The target, a bacterial ribosome-associated protein: MLIIDFELRGDFITLDRLLKATGLADSGGEAKAMVAAGKVQVDGQDELRKTCKVRAGQVVAVHGTRVRICAAREPAGA

The starting design, an antibody Fv: VH: QVQLVQSGAEVKKPGASVKVSCKAFGYTPTYSNDHWVRQAPGQGLEWVGWINLNNGDTRYAQKFQGRVTMTRDTSISTAYMELSRLRSDDTAVYYCARSYGSSMDELTSWGQGTMVTVSS VL: DIQMTQSPSSVSASVGDRVTIACQASQYIDDYLNWYQQRPGKAPQLLIYAASNLESGVPSRFSGSGSGTDFTLTINSLQPEDFATYYCQQSYTRTWTFGGGTKLEIK

The predicted pose of the binder on its target:
Amino acid sequence: MLIIDFELRGDFITLDRLLKATGLADSGGEAKAMVAAGKVQVDGQDELRKTCKVRAGQVVAVHGTRVRICAAREPAGA
Amino acid sequence: QVQLVQSGAEVKKPGASVKVSCKAFGYTPTYSNDHWVRQAPGQGLEWVGWINLNNGDTRYAQKFQGRVTMTRDTSISTAYMELSRLRSDDTAVYYCARSYGSSMDELTSWGQGTMVTVSS
Amino acid sequence: DIQMTQSPSSVSASVGDRVTIACQASQYIDDYLNWYQQRPGKAPQLLIYAASNLESGVPSRFSGSGSGTDFTLTINSLQPEDFATYYCQQSYTRTWTFGGGTKLEIK
Repeated sequence: MLIIDFELRGDFITLDRLLKATGLADSGGEAKAMVAAGKVQVDGQDELRKTCKVRAGQVVAVHGTRVRICAAREPAGA
Repeated sequence: QVQLVQSGAEVKKPGASVKVSCKAFGYTPTYSNDHWVRQAPGQGLEWVGWINLNNGDTRYAQKFQGRVTMTRDTSISTAYMELSRLRSDDTAVYYCARSYGSSMDELTSWGQGTMVTVSS
Repeated sequence: DIQMTQSPSSVSASVGDRVTIACQASQYIDDYLNWYQQRPGKAPQLLIYAASNLESGVPSRFSGSGSGTDFTLTINSLQPEDFATYYCQQSYTRTWTFGGGTKLEIK
């Protein structure tokens, strides 16, 4: 089982972009097809919305991979 | 607000190699890519590739396969691009840029650019 | 690799004009299309992401539209600071490509 800690920059990332960003999909089309086929779970439940917003504290699962969504760390001082 | 500072200009002969550095100051996300984009004088932008700063994975444009190597040293917040077997048409400004977090699909922070001149 | 074709390669316009710049992808890229502005002697800056979303701090006179293969950047009521070169870029795959650029010059 592979675990990826993915730190957000802002409030959320869409599911299709997360899958591409982490290499679970090689394109936006592949990402959306994976979601539509029911291959992706968010917080333990199948997610079929291709551009679902995922936020800190959520876990995205694809087969043996878990992506834990982390809040952005506080910005470094100026 | 990530600031990217690149190493200084380089003058090289054909056949040599060049290694450009890109040091990050400020916020450093736990999952991010450092990209390299070059621009020959009077020409457009050309994507060279990226390195993932967490795991070292790379992706290079086909044109540069076999000639480019991207590395990173996370202890000093620095990414590197090395281009070998230089030729005159490699003369360009080389930019580093970052994608991270919810902006993984776009380049939101750019370095100042490094001029690499290849001449005999 | 996905080829990105911009047109025109250059355009002359006056302050106050409306300008439209086109970008075409060699294959379907959904809305995975970004626009960058590069002023002379400067690094590029992100203007628009995901085809139509303005980056923070970008004036509302800029807009983007399109999906699939055909995209446009529109600048309403040109200002002096808008004279720059504009690039589209696809992020549909993990191997990125830029368009050839469109230079916007003052008439």

Residues of the antibody's heavy and light chains carry the prefixes H: and L:, while target residues have none. Numbering runs sequentially along each chain and follows no antibody scheme. All structures and binding effects described here were predicted by computation, and none was measured in a laboratory.

The site had two neighboring parts. One was a strand and loop running from I4 to I13, with R73 nearby, which presented the aromatic F6, the acidic E7 and the basic R9 to the heavy chain's CDR-H1 and CDR-H3 loops. The other was a stretch of helices and loop from D16 to K32. There, the basic R17, K20 and K32 met acidic side chains from CDR-H3 and CDR-L1, while CDR-L3 lay against the segment from D26 to G29.

## Round 1: H:Y31A

The replacement H:Y31A in CDR-H1 was predicted to diminish binding greatly, and the starting design was retained. The tyrosine had rested against I4, F6 and T22, whereas alanine made no lasting contact with the target. Elsewhere, L:R94 gained a salt bridge with D26, but H:S102 lost its hydrogen bond to the G10 backbone and L:Y92 its packing against S27. A methyl group was probably too small to cover the largely nonpolar patch that the ring had shielded.

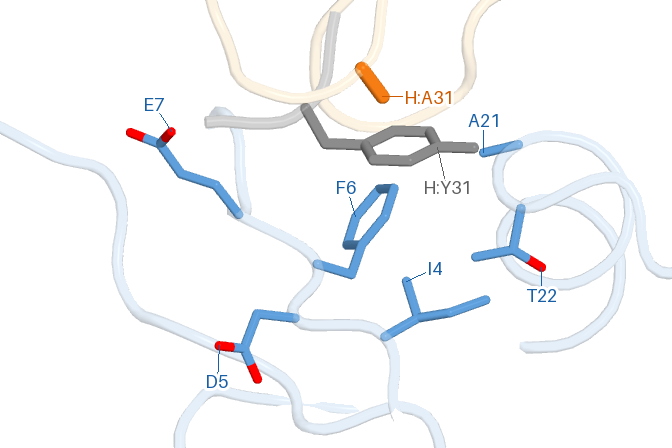
H:Y31A beside target residues I4, F6 and T22, with the old side chain in gray, the new one in orange and the target's residues in blue. The close-ups each come from a single predicted structure, whose polar contacts are dashed; the description keeps to bonds found in a majority of the models.

## Round 2: L:S91D

Predicted affinity was far lower with L:S91D in CDR-L3 than in the starting design. Serine and aspartate both hydrogen-bonded to K20 through their backbone, and the added carboxylate formed no salt bridge with that lysine. Farther away, H:S102 lost its bond to G10 and H:T108 came off R9. The larger side chain may have fitted poorly, and placing an acid near a lysine had not been enough to pair them.

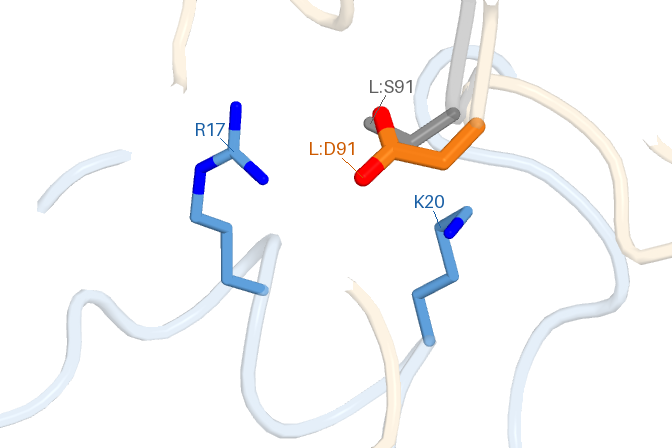
L:S91D with target residues R17 and K20.

## Round 3: H:G101D

H:G101D, in CDR-H3, was predicted to diminish binding sharply relative to the starting design. Glycine had lightly brushed the stretch from F6 to R9, along with I13, while aspartate grazed only F6 and E7. H:Y31 lost its packing against F6, and the contacts of H:S102 with G10 and H:T108 with R9 disappeared. The loop may have needed glycine's small size or backbone flexibility to approach the target.

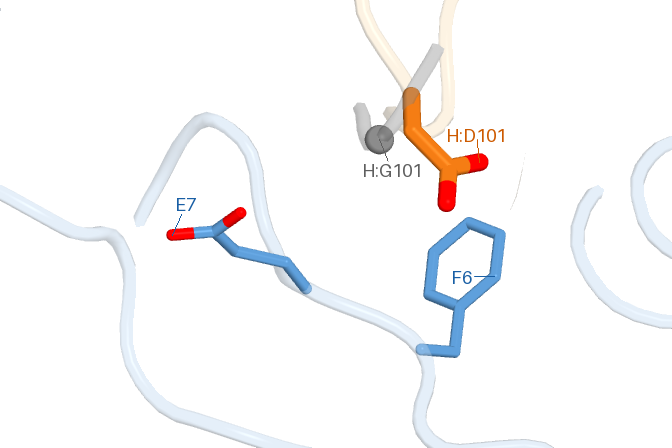
H:G101D near target residues F6 and E7, with the old binder superimposed on the new pose.

## Round 4: L:Y92R

With L:Y92R in CDR-L3, predicted affinity was lower, so the starting design remained the best design so far. Tyrosine had lain across S27, G28 and G29 and hydrogen-bonded to the G29 backbone. Arginine kept only the backbone-to-backbone bond with G28. The antibody also shifted on the target, and H:Y31 left I4 and F6. Glycines leave the backbone exposed, a surface that probably suited a flat ring better than a flexible, charged chain.

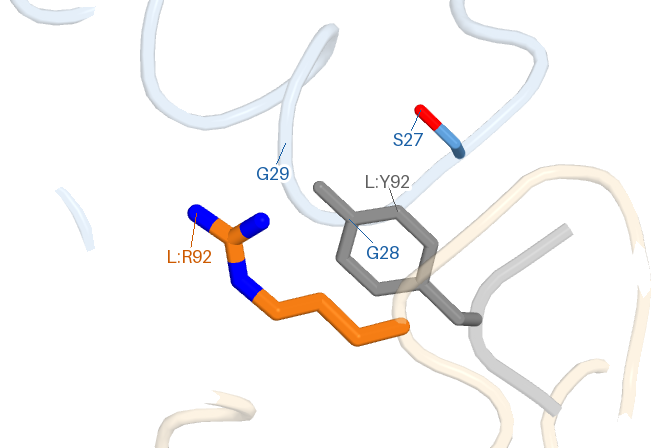
L:Y92R with target residues S27, G28 and G29.

## Round 5: H:G26L

The CDR-H1 replacement H:G26L was predicted to boost binding and was carried forward. Neither glycine nor leucine touched the target consistently, although H:Y100 gained a hydrogen bond to R9. Direct contacts did not explain the improvement. Leucine allows fewer backbone conformations than glycine and might have steadied the loop.

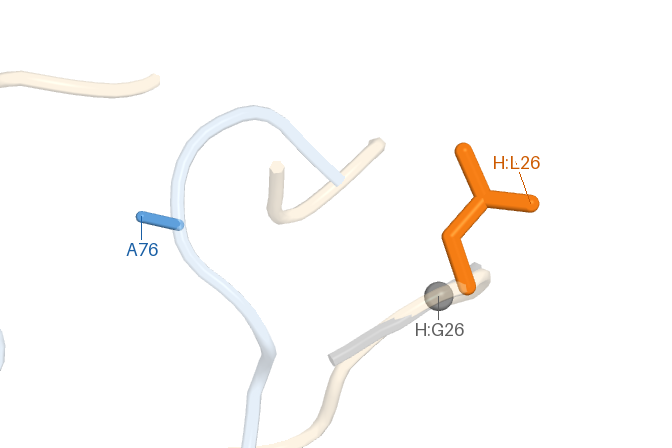
H:G26L with target residue A76.

## Round 6: L:Y92F

Adding L:Y92F gave lower predicted affinity than H:G26L alone. Phenylalanine preserved the packing across S27, G28 and G29 and the backbone bond with G28. Lacking a hydroxyl, it lost the hydrogen bond to the G29 backbone, and L:R94 also lost its bond to the K20 backbone. Together with round 4, this suggested that the position favored a ring bearing a hydrogen-bonding group.

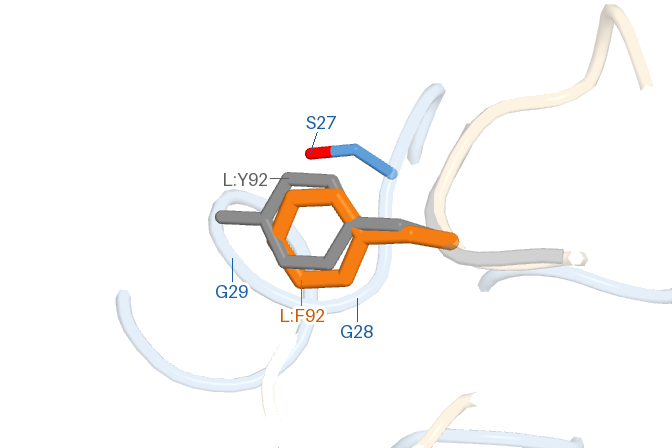
L:Y92F beside target residues S27, G28 and G29.

## Round 7: H:T30D

H:T30D in CDR-H1 was predicted to diminish binding greatly compared with the best design so far. In that design, threonine hydrogen-bonded to E7 through both its backbone and its side chain. Aspartate gave up those bonds and formed a salt bridge with R73, but it also brought a negative charge close to E7. The bond from H:Y100 to R9 was lost as well. Repulsion and the missing hydrogen bonds apparently outweighed the new ion pair.

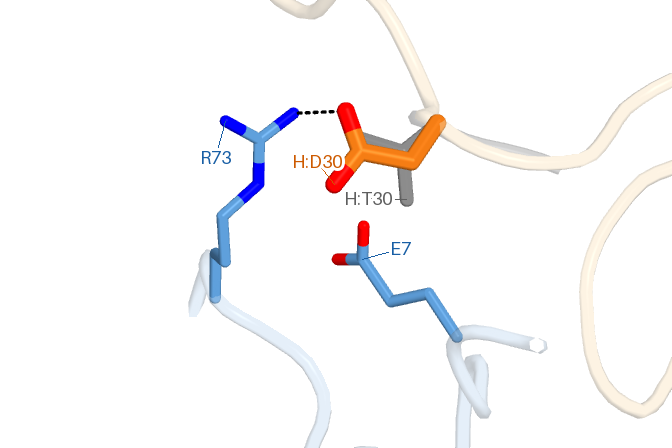
H:T30D with target residues E7 and R73.

## Round 8: H:T108S

Predicted affinity was far lower after H:T108S in CDR-H3, and the replacement was dropped. Threonine had packed against R9, whereas serine hydrogen-bonded to it. Meanwhile, H:Y100 and H:S103 lost their own bonds to R9, and L:R94 lost its bond to the K20 backbone. Threonine's methyl group may have helped hold the flexible R9 side chain where its other partners could reach it.

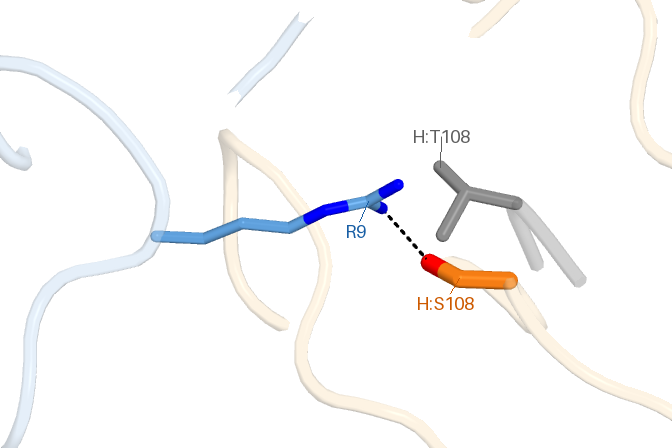
H:T108S beside target residue R9.

## Round 9: H:S103D

Against the best design so far, H:S103D in CDR-H3 was predicted to diminish binding. The serine's hydrogen bond to R9 became a salt bridge. However, R9 lost an existing salt bridge with L:E55, and its packing against H:T108 gave way to a hydrogen bond. The new acid seemed to compete for an arginine that was already well engaged.

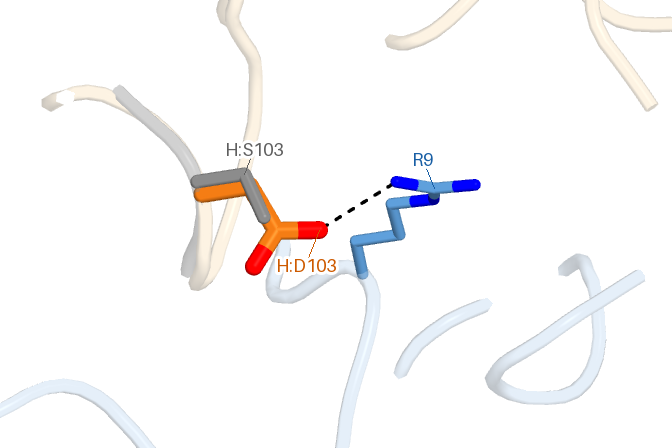
H:S103D with target residue R9.

## Round 10: H:Y100W

H:Y100W in CDR-H3 left predicted affinity about the same and was not adopted. Tryptophan lay against R9 as tyrosine had, but without the hydrogen bond. Either aromatic ring appeared to offer a suitable face for the arginine, with the hydrogen bond contributing little or being offset by the larger ring.

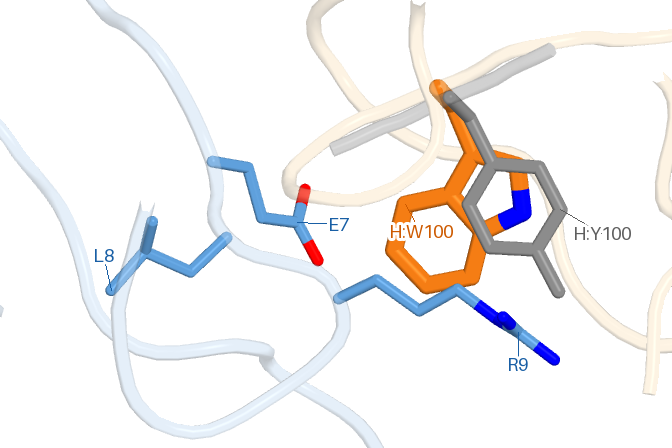
H:Y100W with target residues E7, L8 and R9.

## Round 11: H:S102D

Predicted binding was essentially unchanged by H:S102D in CDR-H3, so serine stayed. In the best design so far, the serine hydrogen-bonded to the F12 backbone. Aspartate instead bonded to the backbone of R9 and G10 and packed against R9 and I13, while H:Y100 lost its hydrogen bond to R9. The gains and losses seemed to balance.

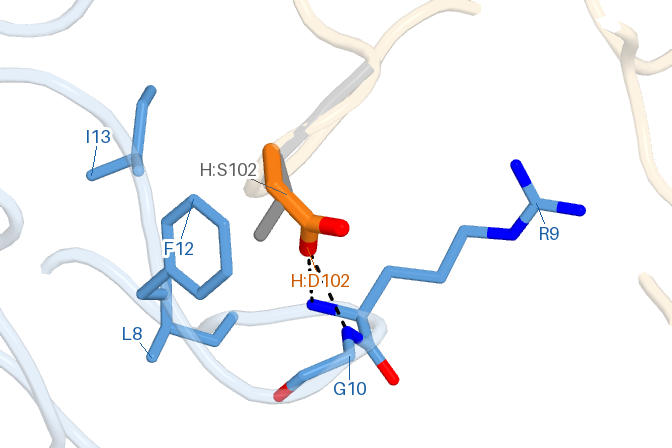
H:S102D among target residues R9, G10, F12 and I13.

## Round 12: H:Y27E

Predicted affinity was higher with H:Y27E in CDR-H1, which joined H:G26L in the best design so far. Tyrosine had hydrogen-bonded to E7 and leaned on R73, whereas glutamate made no persistent contact. Its neighbors engaged the target differently: H:T30 gained packing against R9, and H:Y31 formed backbone hydrogen bonds with E7. In exchange, H:T30 lost its side-chain bond to E7, and H:Y31 its packing against I4 and T22. The benefit may have come from this resettling of the loop along the target's strand.

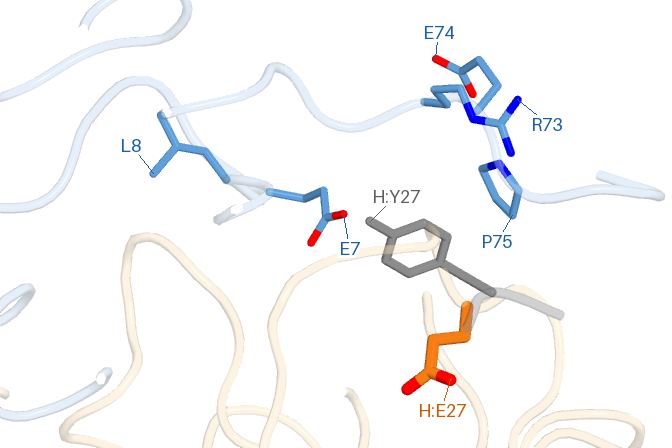
H:Y27E with target residues E7, L8, R73, E74 and P75.

## Round 13: L:R94W

The CDR-L3 replacement L:R94W was predicted to diminish binding greatly relative to H:G26L + H:Y27E. Arginine had packed against K20, G23 and D26 and hydrogen-bonded to the backbones of K20 and D26. Tryptophan kept much of this, but touched A21 in place of G23 and lost the backbone-to-backbone bond with D26. Across the interface, H:Y31 returned to I4 and T22, losing its packing against F6 and its pairing with the E7 backbone. The bulky ring may have disturbed the fit of both chains.

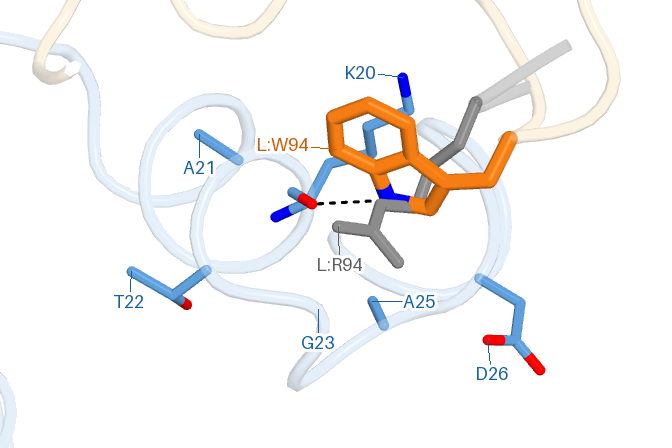
L:R94W with target residues K20, A21, G23 and D26.

## Round 14: H:G101Y

With H:G101Y in CDR-H3, predicted affinity was far lower than for the best design so far. By this stage, the glycine formed a backbone-to-backbone hydrogen bond with R9. The tyrosine variant could not be placed reliably on the target, so its contacts remained unknown. As with aspartate in round 3, the result was consistent with there being little room for a side chain.

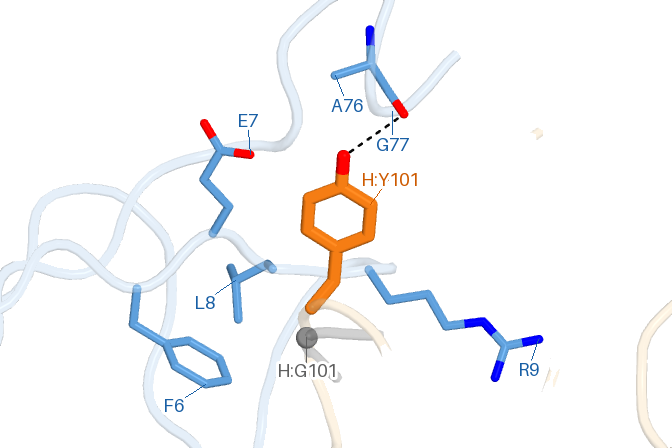
H:G101Y with target residues F6, E7, L8 and R9.

## Round 15: L:R94N

L:R94N was predicted to diminish binding, and arginine was kept. Asparagine preserved the backbone bond with D26 but lost the hydrogen bond to the K20 backbone and the packing against K20, G23 and D26. Nearby, L:Y32 came away from K32. Read alongside round 13, this suggested a need for a long, slender hydrogen-bond donor, with asparagine too short and tryptophan too broad.

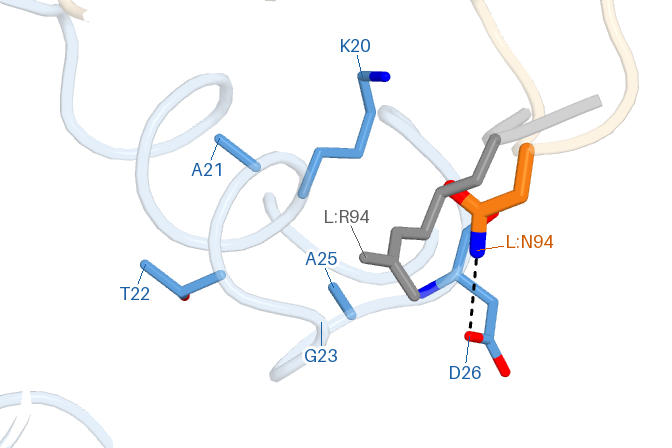
L:R94N beside target residues K20, G23 and D26.

## Round 16: L:S91N

The replacement L:S91N gave far lower predicted affinity and was set aside. The backbone hydrogen bond to K20 survived, but the antibody moved on the target. H:T30 lost its packing against E7 and R9, and H:Y31 left F6, although L:E55 gained a salt bridge with R9. Since neutral asparagine and charged aspartate both fared badly here, size was a likelier cause than charge.

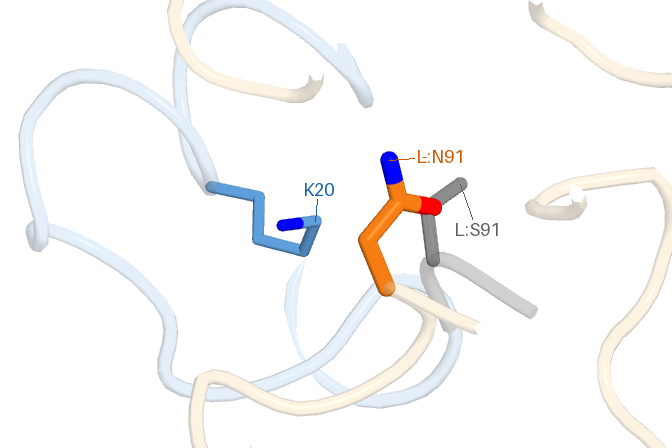
L:S91N with target residue K20.

## The final design

The best design overall was H:G26L + H:Y27E, with a confidently modelled interface and far higher predicted affinity than the starting design. Both replacements lay in CDR-H1, and neither new residue held a steady contact with the target.

Its sequence: VH: QVQLVQSGAEVKKPGASVKVSCKAFLETPTYSNDHWVRQAPGQGLEWVGWINLNNGDTRYAQKFQGRVTMTRDTSISTAYMELSRLRSDDTAVYYCARSYGSSMDELTSWGQGTMVTVSS VL: DIQMTQSPSSVSASVGDRVTIACQASQYIDDYLNWYQQRPGKAPQLLIYAASNLESGVPSRFSGSGSGTDFTLTINSLQPEDFATYYCQQSYTRTWTFGGGTKLEIK

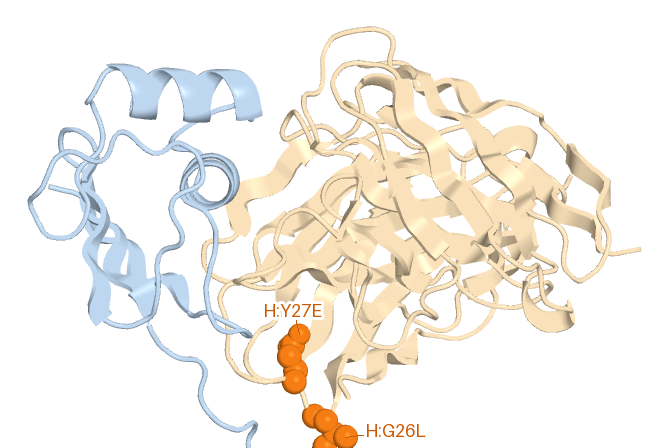
The whole final complex, with the target in pale blue, the binder in pale orange and the side chains introduced by H:G26L + H:Y27E as orange spheres.

## What the predictions favored

Along the target's strand, the predictions favored tyrosine at H:31 against F6 and an uncharged threonine at H:30 beside E7, with leucine at H:26 and glutamate at H:27 apparently helping indirectly. Around R9, they favored an aromatic ring at H:100, glycine at H:101, serine at H:103 and threonine at H:108, although that threonine's packing did not persist in the final model. H:102 accepted either serine or aspartate.

On the other side of the site, they favored a small serine at L:91, tyrosine with its hydroxyl at L:92 over S27 to G29, and arginine at L:94 reaching along K20, G23 and D26. The final interface also included salt bridges from H:D105, L:D30 and L:D31 to the basic patch of R17, K20 and K32, together with packing by H:M104 and L:Y32, but none of these positions was varied.

The predictions argued against enlarging H:G101 or L:S91, removing the rings of H:Y31 or L:Y92, and making L:R94 shorter or bulkier. They also disfavored acids at H:30 and H:103, where a new salt bridge came at the expense of existing contacts.